Designing a nanobody against a helix-turn-helix regulator

A phenylalanine at the end of a helix marks a site on the target, a helix-turn-helix transcriptional regulator from Bacillota. Around it lie a valine, leucines and alanines, with several lysines nearby. Every structure and binding outcome here is a computational prediction, and none comes from an experiment.

The target sequence is: MKISYHRLLKLMIDKNMKKKDLQALTGLSASSIAKLSRDEMISMDALIKICAVFGVQFSDVVEIVYENADDTGQ

The starting binder, a nanobody of 124 residues, is: QVQLVESGGGLVQPGGSLRLSCAASGFTGLVVVVAWFRQAPGKEREGVSWLHTVIDLKTYVDSVKDRFTISRHNANNTVYLQMNMLKPEDTAIYYCAALERKTVGGITTLTLYWGQGTQVTVSS

The predicted pose of the binder on its target:
Amino acid sequence: MKISYHRLLKLMIDKNMKKKDLQALTGLSASSIAKLSRDEMISMDALIKICAVFGVQFSDVVEIVYENADDTGQ
Amino acid sequence: QVQLVESGGGLVQPGGSLRLSCAASGFTGLVVVVAWFRQAPGKEREGVSWLHTVIDLKTYVDSVKDRFTISRHNANNTVYLQMNMLKPEDTAIYYCAALERKTVGGITTLTLYWGQGTQVTVSS
């Protein structure tokens, strides 16, 4: 099971925002920004800061990627 | 018209304290972050402290933790940075920045505003 920040990347593109801008606006650590680039888990606090900046929900920022169709649990 | 005005900078000895103020006016949207940045000679501008106003959360870069405190005084739309135990490496121009989120007709825009900066000098 993997996660993806593709929706966040799209949000940033729509707002003409680079990762350096996101870091500056949110105060996220360099480690957290790097984890976004690698689709790794970040803290709930970091997600909340991102969501609050854009005025969006968690599902607008991150999604779970199921590697097999069977992983949907049906 | 949006304005951010910093004040409170100056010359101080190591171990001393200063309180910076950022007076804000003219916002028509929601200010979602107010932050302090600093730029030392020959260095890139770096973030120091953030007040996430929607969730009422304060964040600090590690180098100033337990020495600096960000606070807000809603009555006068002013954000403060209390700087204690100052060190020569804290010498920089300090900038206030505010992020405005504004939604009009279903379209959301984010605009970052900057103050002019105030000099803080900590003599060694």

Numbering runs sequentially along each chain and follows no antibody scheme. In the starting model, the binder's CDR2 loop lies against target A24, T26, G27, I48, K49 and A52, while CDR3 covers target K15, L25 and A52 to G55. From the binder's framework, F37 rests on target A24 and E44 forms a salt bridge with target K20. All mutations are in the binder, and each variant is built on and compared with the baseline, the best design so far.

How does L110->I affect binding? It impairs predicted binding. This CDR3 residue lies against target V53 and F54 as either leucine or isoleucine, so the contacts do not explain the loss. Branching next to the backbone may suit the loop less well.

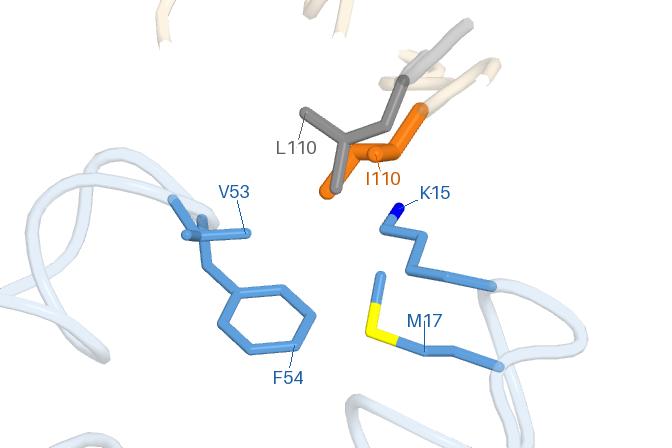
L110->I beside target K15, M17, V53 and F54, with the old side chain gray, the new one orange and the target's residues blue. Only one of the repeated predictions is pictured each time, with dashes for its possible hydrogen bonds; the discussion ignores those that don't recur across predictions.

Is binding better after L110->G, or not? It is predicted to be far worse. Glycine removes the side chain that covers target V53 and F54, and the binder can no longer be placed reliably. Nonpolar bulk here probably helps anchor CDR3.

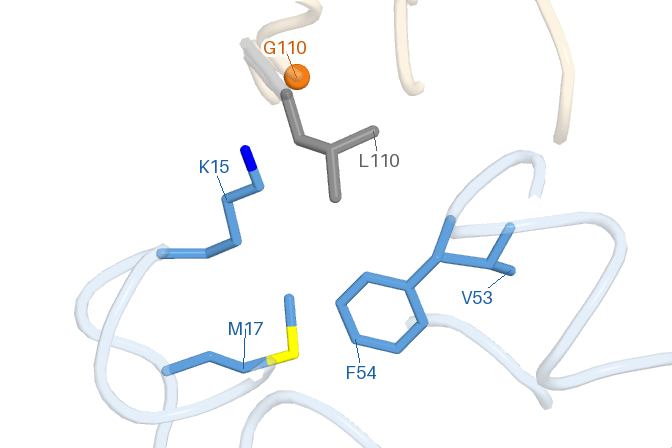
L110->G laid onto the baseline's pose, near target K15, M17, V53 and F54.

Is W50->S/R101->F/T108->D expected to keep, gain or lose binding? It is likely to lose a great deal. In the baseline, W50 in CDR2 covers target T26 and G27 and hydrogen-bonds to the backbone of target A24. In CDR3, R101 bonds to the backbone of target A52 and V53, and the backbone of T108 bonds to target K15. The variant has no dependable pose. Losing the tryptophan ring and arginine's hydrogen-bond donors could both hurt, but no single mutation can be blamed.

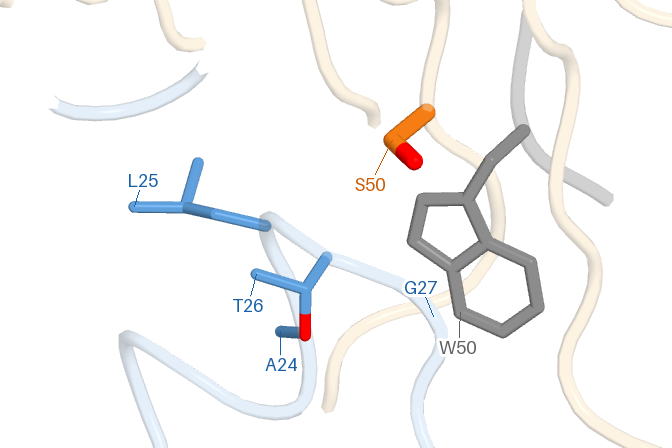
W50->S beside target A24, L25, T26 and G27.

Should L99->R be a priority when choosing binders to make? No, predicted binding falls sharply. L99 in CDR3 sits against target L25 and V53, and with arginine no convincing complex emerges. A charge is probably too costly to bury between those nonpolar side chains.

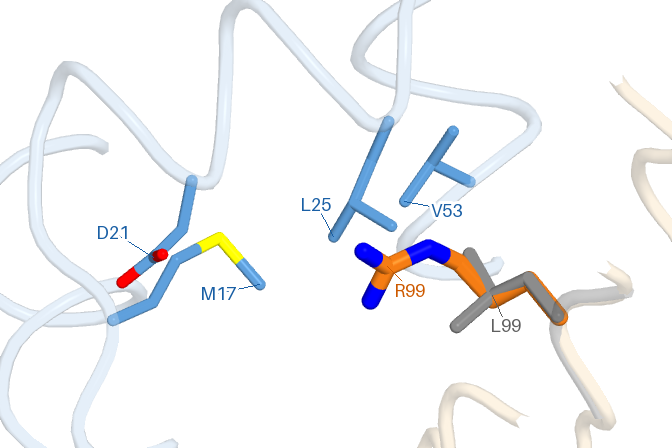
L99->R laid onto the baseline's pose, near target M17, D21, L25 and V53.

What is the outcome of V32->Q/W50->R/T59->E? Modelled binding is greatly impaired. In the baseline, V32 in CDR1 grazes target A52 and V53, while in CDR2, W50 covers target T26 and G27 and T59 hydrogen-bonds to target K49. The variant's placement is too uncertain to show whether glutamate pairs with that lysine. Both variants lacking W50 fare badly, which suggests the ring matters, though neither isolates it.

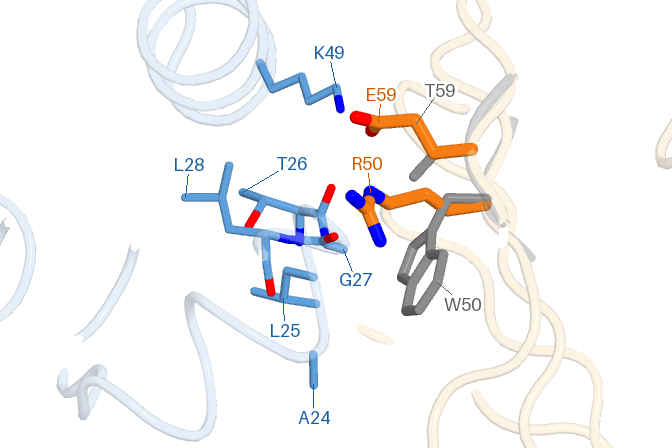
W50->R/T59->E laid onto the baseline's pose, near target A24, T26, G27 and K49.

Does L30->E make binding better? No, the prediction is worse. L30 in CDR1 has no lasting contact with the target, yet glutamate leaves the pose in doubt. The contacts offer no explanation, and the effect may be indirect.

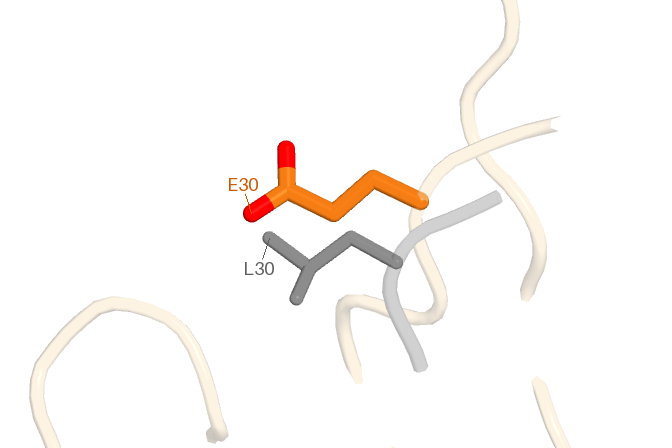
L30->E, with no target residue close enough to be drawn.

Would V33->L keep, gain or lose binding? It is predicted to gain, and becomes the baseline. Valine at this CDR1 position only brushes target L25 and V53, whereas leucine settles against target L25, so its extra reach plausibly fills a nonpolar gap. CDR2 adjusts too: binder H52 gives up its packing and backbone hydrogen bond at target T26 and meets target A52, while binder I55 leaves target I48.

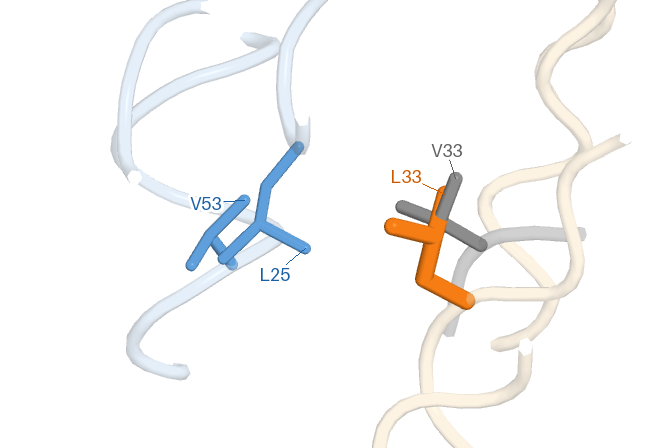
V33->L beside target L25 and V53.

Does V32->T deserve priority? No, computed binding falls. Valine lightly touches target A52 and V53. Threonine keeps only the touch on target V53, and binder R101 comes away from target F54. The new hydroxyl makes no hydrogen bond to the target in this variant, which may leave its polarity uncompensated.

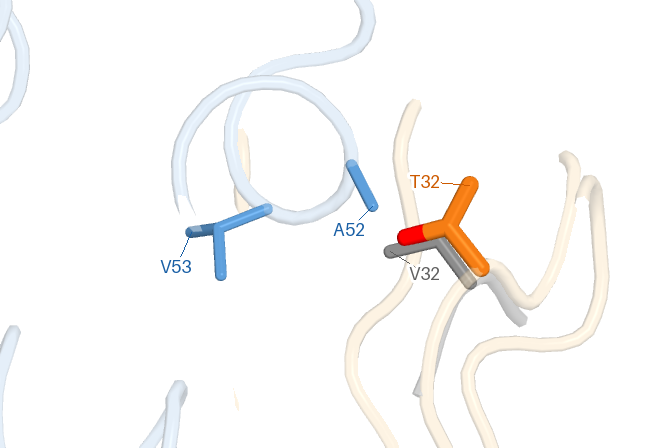
V32->T beside target A52 and V53.

How does L110->I fare now that the baseline carries L33? Predicted binding is severely impaired. Binder L110 now rests on target K15 and F54, and isoleucine yields no trustworthy pose. Two losses with an equally nonpolar side chain suggest that shape matters at this position.

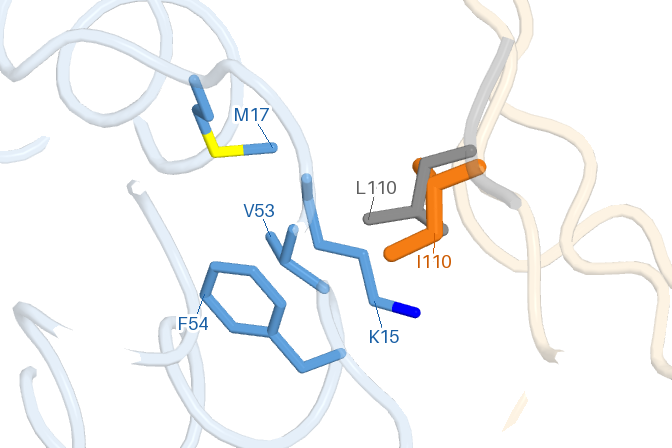
L110->I beside target K15, M17, V53 and F54.

Is binding any better with R101->K? No, it is modelled as worse. Arginine hydrogen-bonds to the backbone of target A52 and leans on target F54. Lysine bonds instead to the backbone of target F54 and G55, without that packing. Positive charge alone seems unable to replace what the broad arginine side chain supplies.

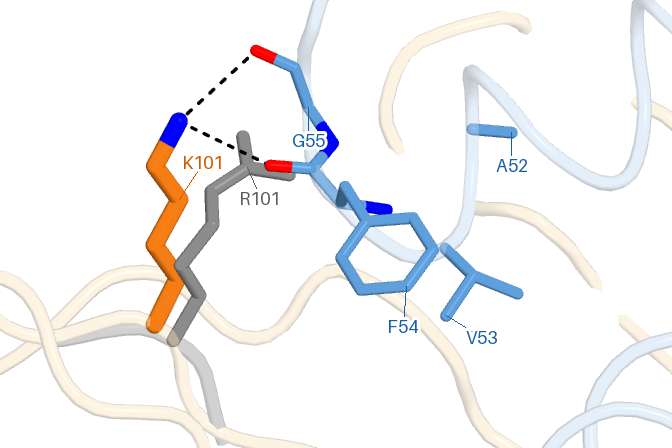
R101->K beside target A52, V53, F54 and G55.

Is H52->F likely to keep, gain or lose binding? A large gain is predicted, and the mutation joins the baseline. Histidine at this CDR2 position touches only target A52. Phenylalanine spans target T26, K49 and A52, and binder L57 gains contact with target K49. The nonpolar ring probably suits a surface made of methyl groups and the hydrocarbon stem of a lysine.

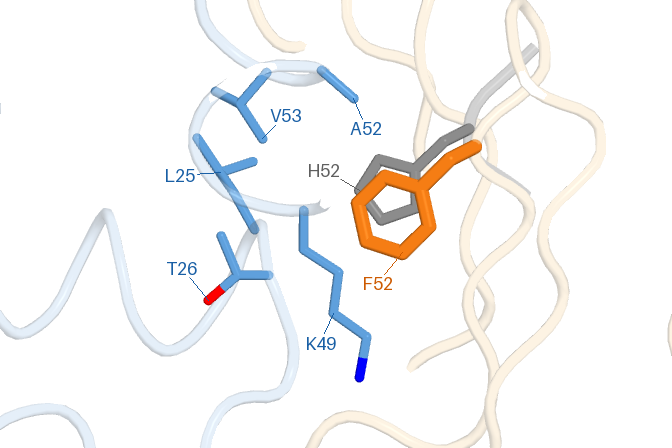
H52->F beside target L25, T26, K49, A52 and V53.

Should F52->Y/R101->L/L110->M be made ahead of the baseline? There is no particular reason to, since predicted binding is about the same, and the baseline stays. Tyrosine keeps target K49 and A52 and hydrogen-bonds to the backbone of target L25 and T26. Binder L101 rests on target F54 but lacks arginine's hydrogen bond, while M110 reaches beyond target F54 to K15, M17 and V53. Binder W50 loses target T26, and L99 shifts from target L25 to V53. Gains and losses may cancel, but their shares cannot be separated.

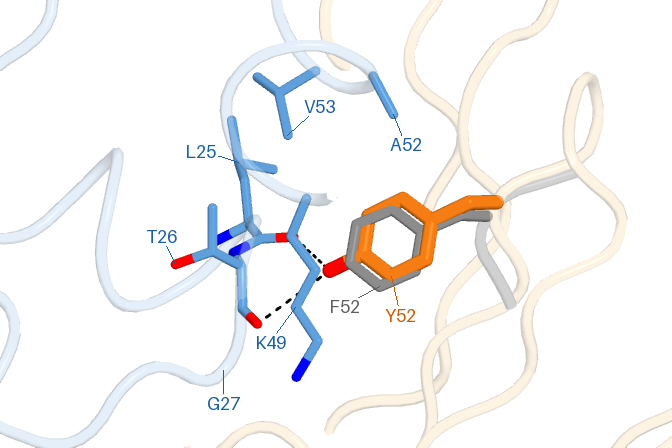
F52->Y beside target L25, T26, K49 and A52.

What does T108->G do to binding? It leaves the prediction essentially unchanged and is not kept. This CDR3 position hydrogen-bonds to target K15 through its backbone, which glycine can do without a side chain.

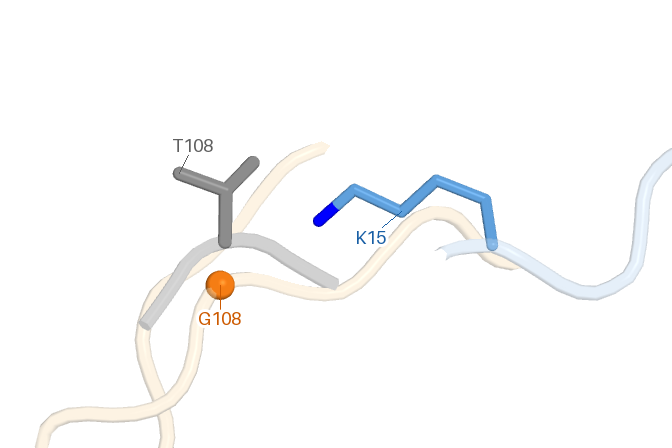
T108->G beside target K15.

Is binding better after T108->S, or not? It is computed to be about the same, so threonine stays. Serine also preserves the backbone bond to target K15, supporting the inference that these small side chains contribute little themselves.

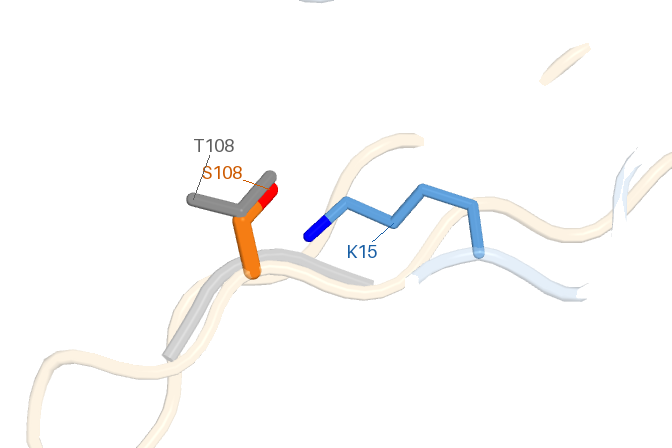
T108->S beside target K15.

Should we expect F52->R to keep, gain or lose binding? A heavy loss is expected. The ring lying across target T26, K49 and A52 is gone, and no reliable pose remains. Arginine probably fits that surface poorly and may also be repelled by target K49.

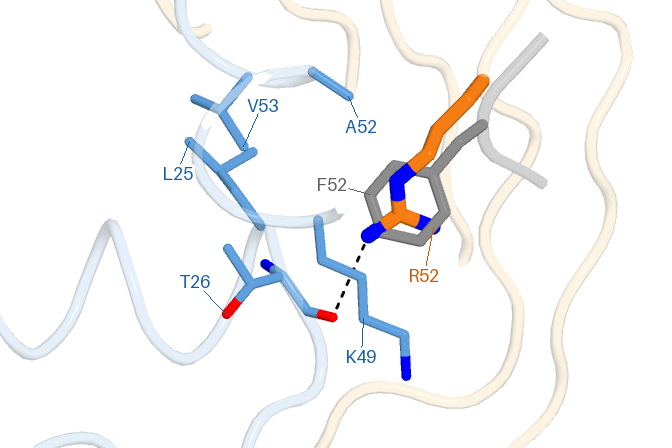
F52->R beside target T26, K49, A52 and V53.

Is V32->T/V54->L/L110->W worth prioritizing? Yes, predicted binding rises, and all three mutations enter the baseline. Where L110 touches only target F54, tryptophan lies against target L11, K15 and F54 and hydrogen-bonds to the backbone of the last. Binder T32 turns a glancing contact into a hydrogen bond with the backbone of target V53. In CDR2, L54 skims target A52 and G55, where valine has no steady contact. Binder F52 and L99 both gain target V53, while T59 leaves target K49 and R101 loses its hold on target A52 and F54. Threonine now has the partner it lacks when tried alone, but this variant cannot assign credit among the mutations.

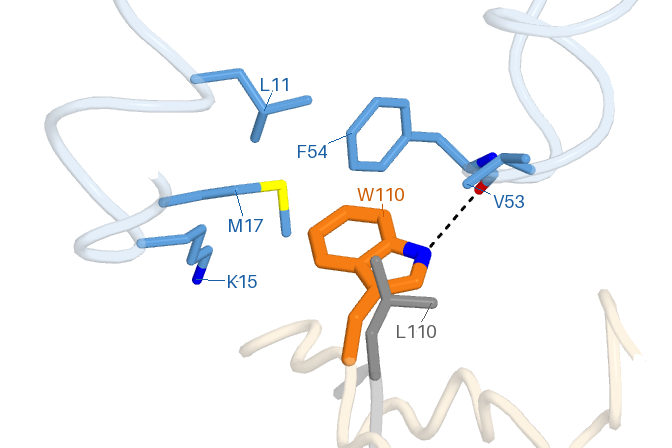
L110->W beside target L11, K15, M17, V53 and F54.

How does binding respond to F52->W? It is predicted to be greatly impaired. Tryptophan keeps phenylalanine's contacts with target T26, K49, A52 and V53 and even adds a hydrogen bond to the backbone of target K49. The contacts do not account for the loss, though the larger ring may fit only with strain.

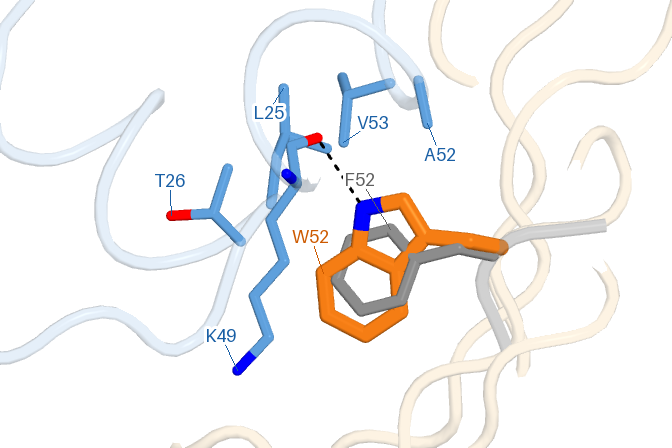
F52->W beside target T26, K49, A52 and V53.

Is binding better after the reversal L54->V? No, it is predicted to be worse, so leucine stays. Valine rests on target A52, whereas leucine lightly touches both target A52 and G55. This isolates binder L54 as a contributor in the current baseline, although such faint contacts do not make the reason clear.

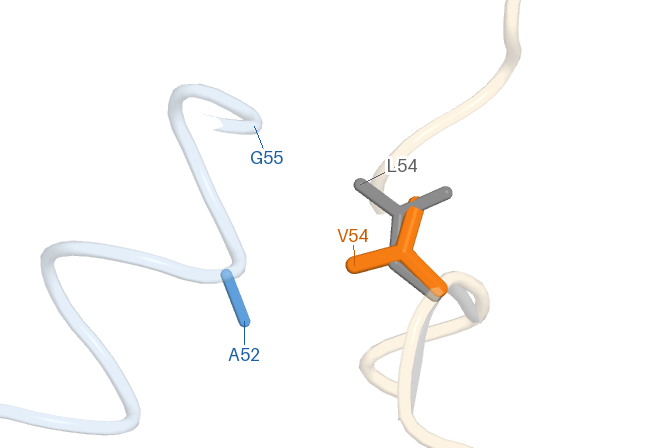
L54->V beside target A52 and G55.

The best design overall carries V32->T/V33->L/H52->F/V54->L/L110->W. It is predicted to bind far better than the start, and its interface is modelled with confidence.

Its sequence is: QVQLVESGGGLVQPGGSLRLSCAASGFTGLVTLVAWFRQAPGKEREGVSWLFTLIDLKTYVDSVKDRFTISRHNANNTVYLQMNMLKPEDTAIYYCAALERKTVGGITTWTLYWGQGTQVTVSS

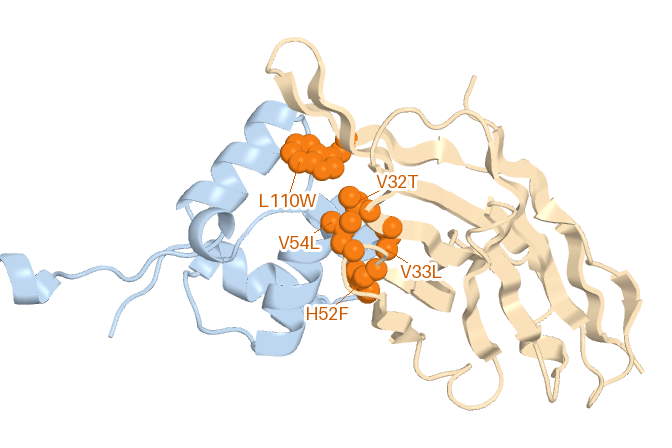
The whole final complex, with the target pale blue, the binder pale orange and the side chains that differ from the start as orange spheres.

The predictions favor a binder that covers this target's nonpolar surface with well-fitted side chains and hydrogen-bonds to the exposed backbone around it. The clearest preference is for phenylalanine at binder position 52, across target T26, K49, A52 and V53. Leucines at binder positions 33 and 99 suit target L25, and leucine is preferred to valine at binder position 54. Binder position 110 appears to need a large nonpolar side chain against target F54, with tryptophan in the best design, though it is tested only in combination.

The best model also retains binder W50 over target T26 and G27, R101 bonded to the target backbone, and the salt bridge from E44 to target K20. Binder position 108 works through its backbone and accepts glycine or serine, while T32 fares well only alongside other mutations. The predictions argue against arginine at binder positions 52 and 99, tryptophan at 52, glycine or isoleucine at 110, lysine at 101 and glutamate at 30, and, less directly, against replacing W50.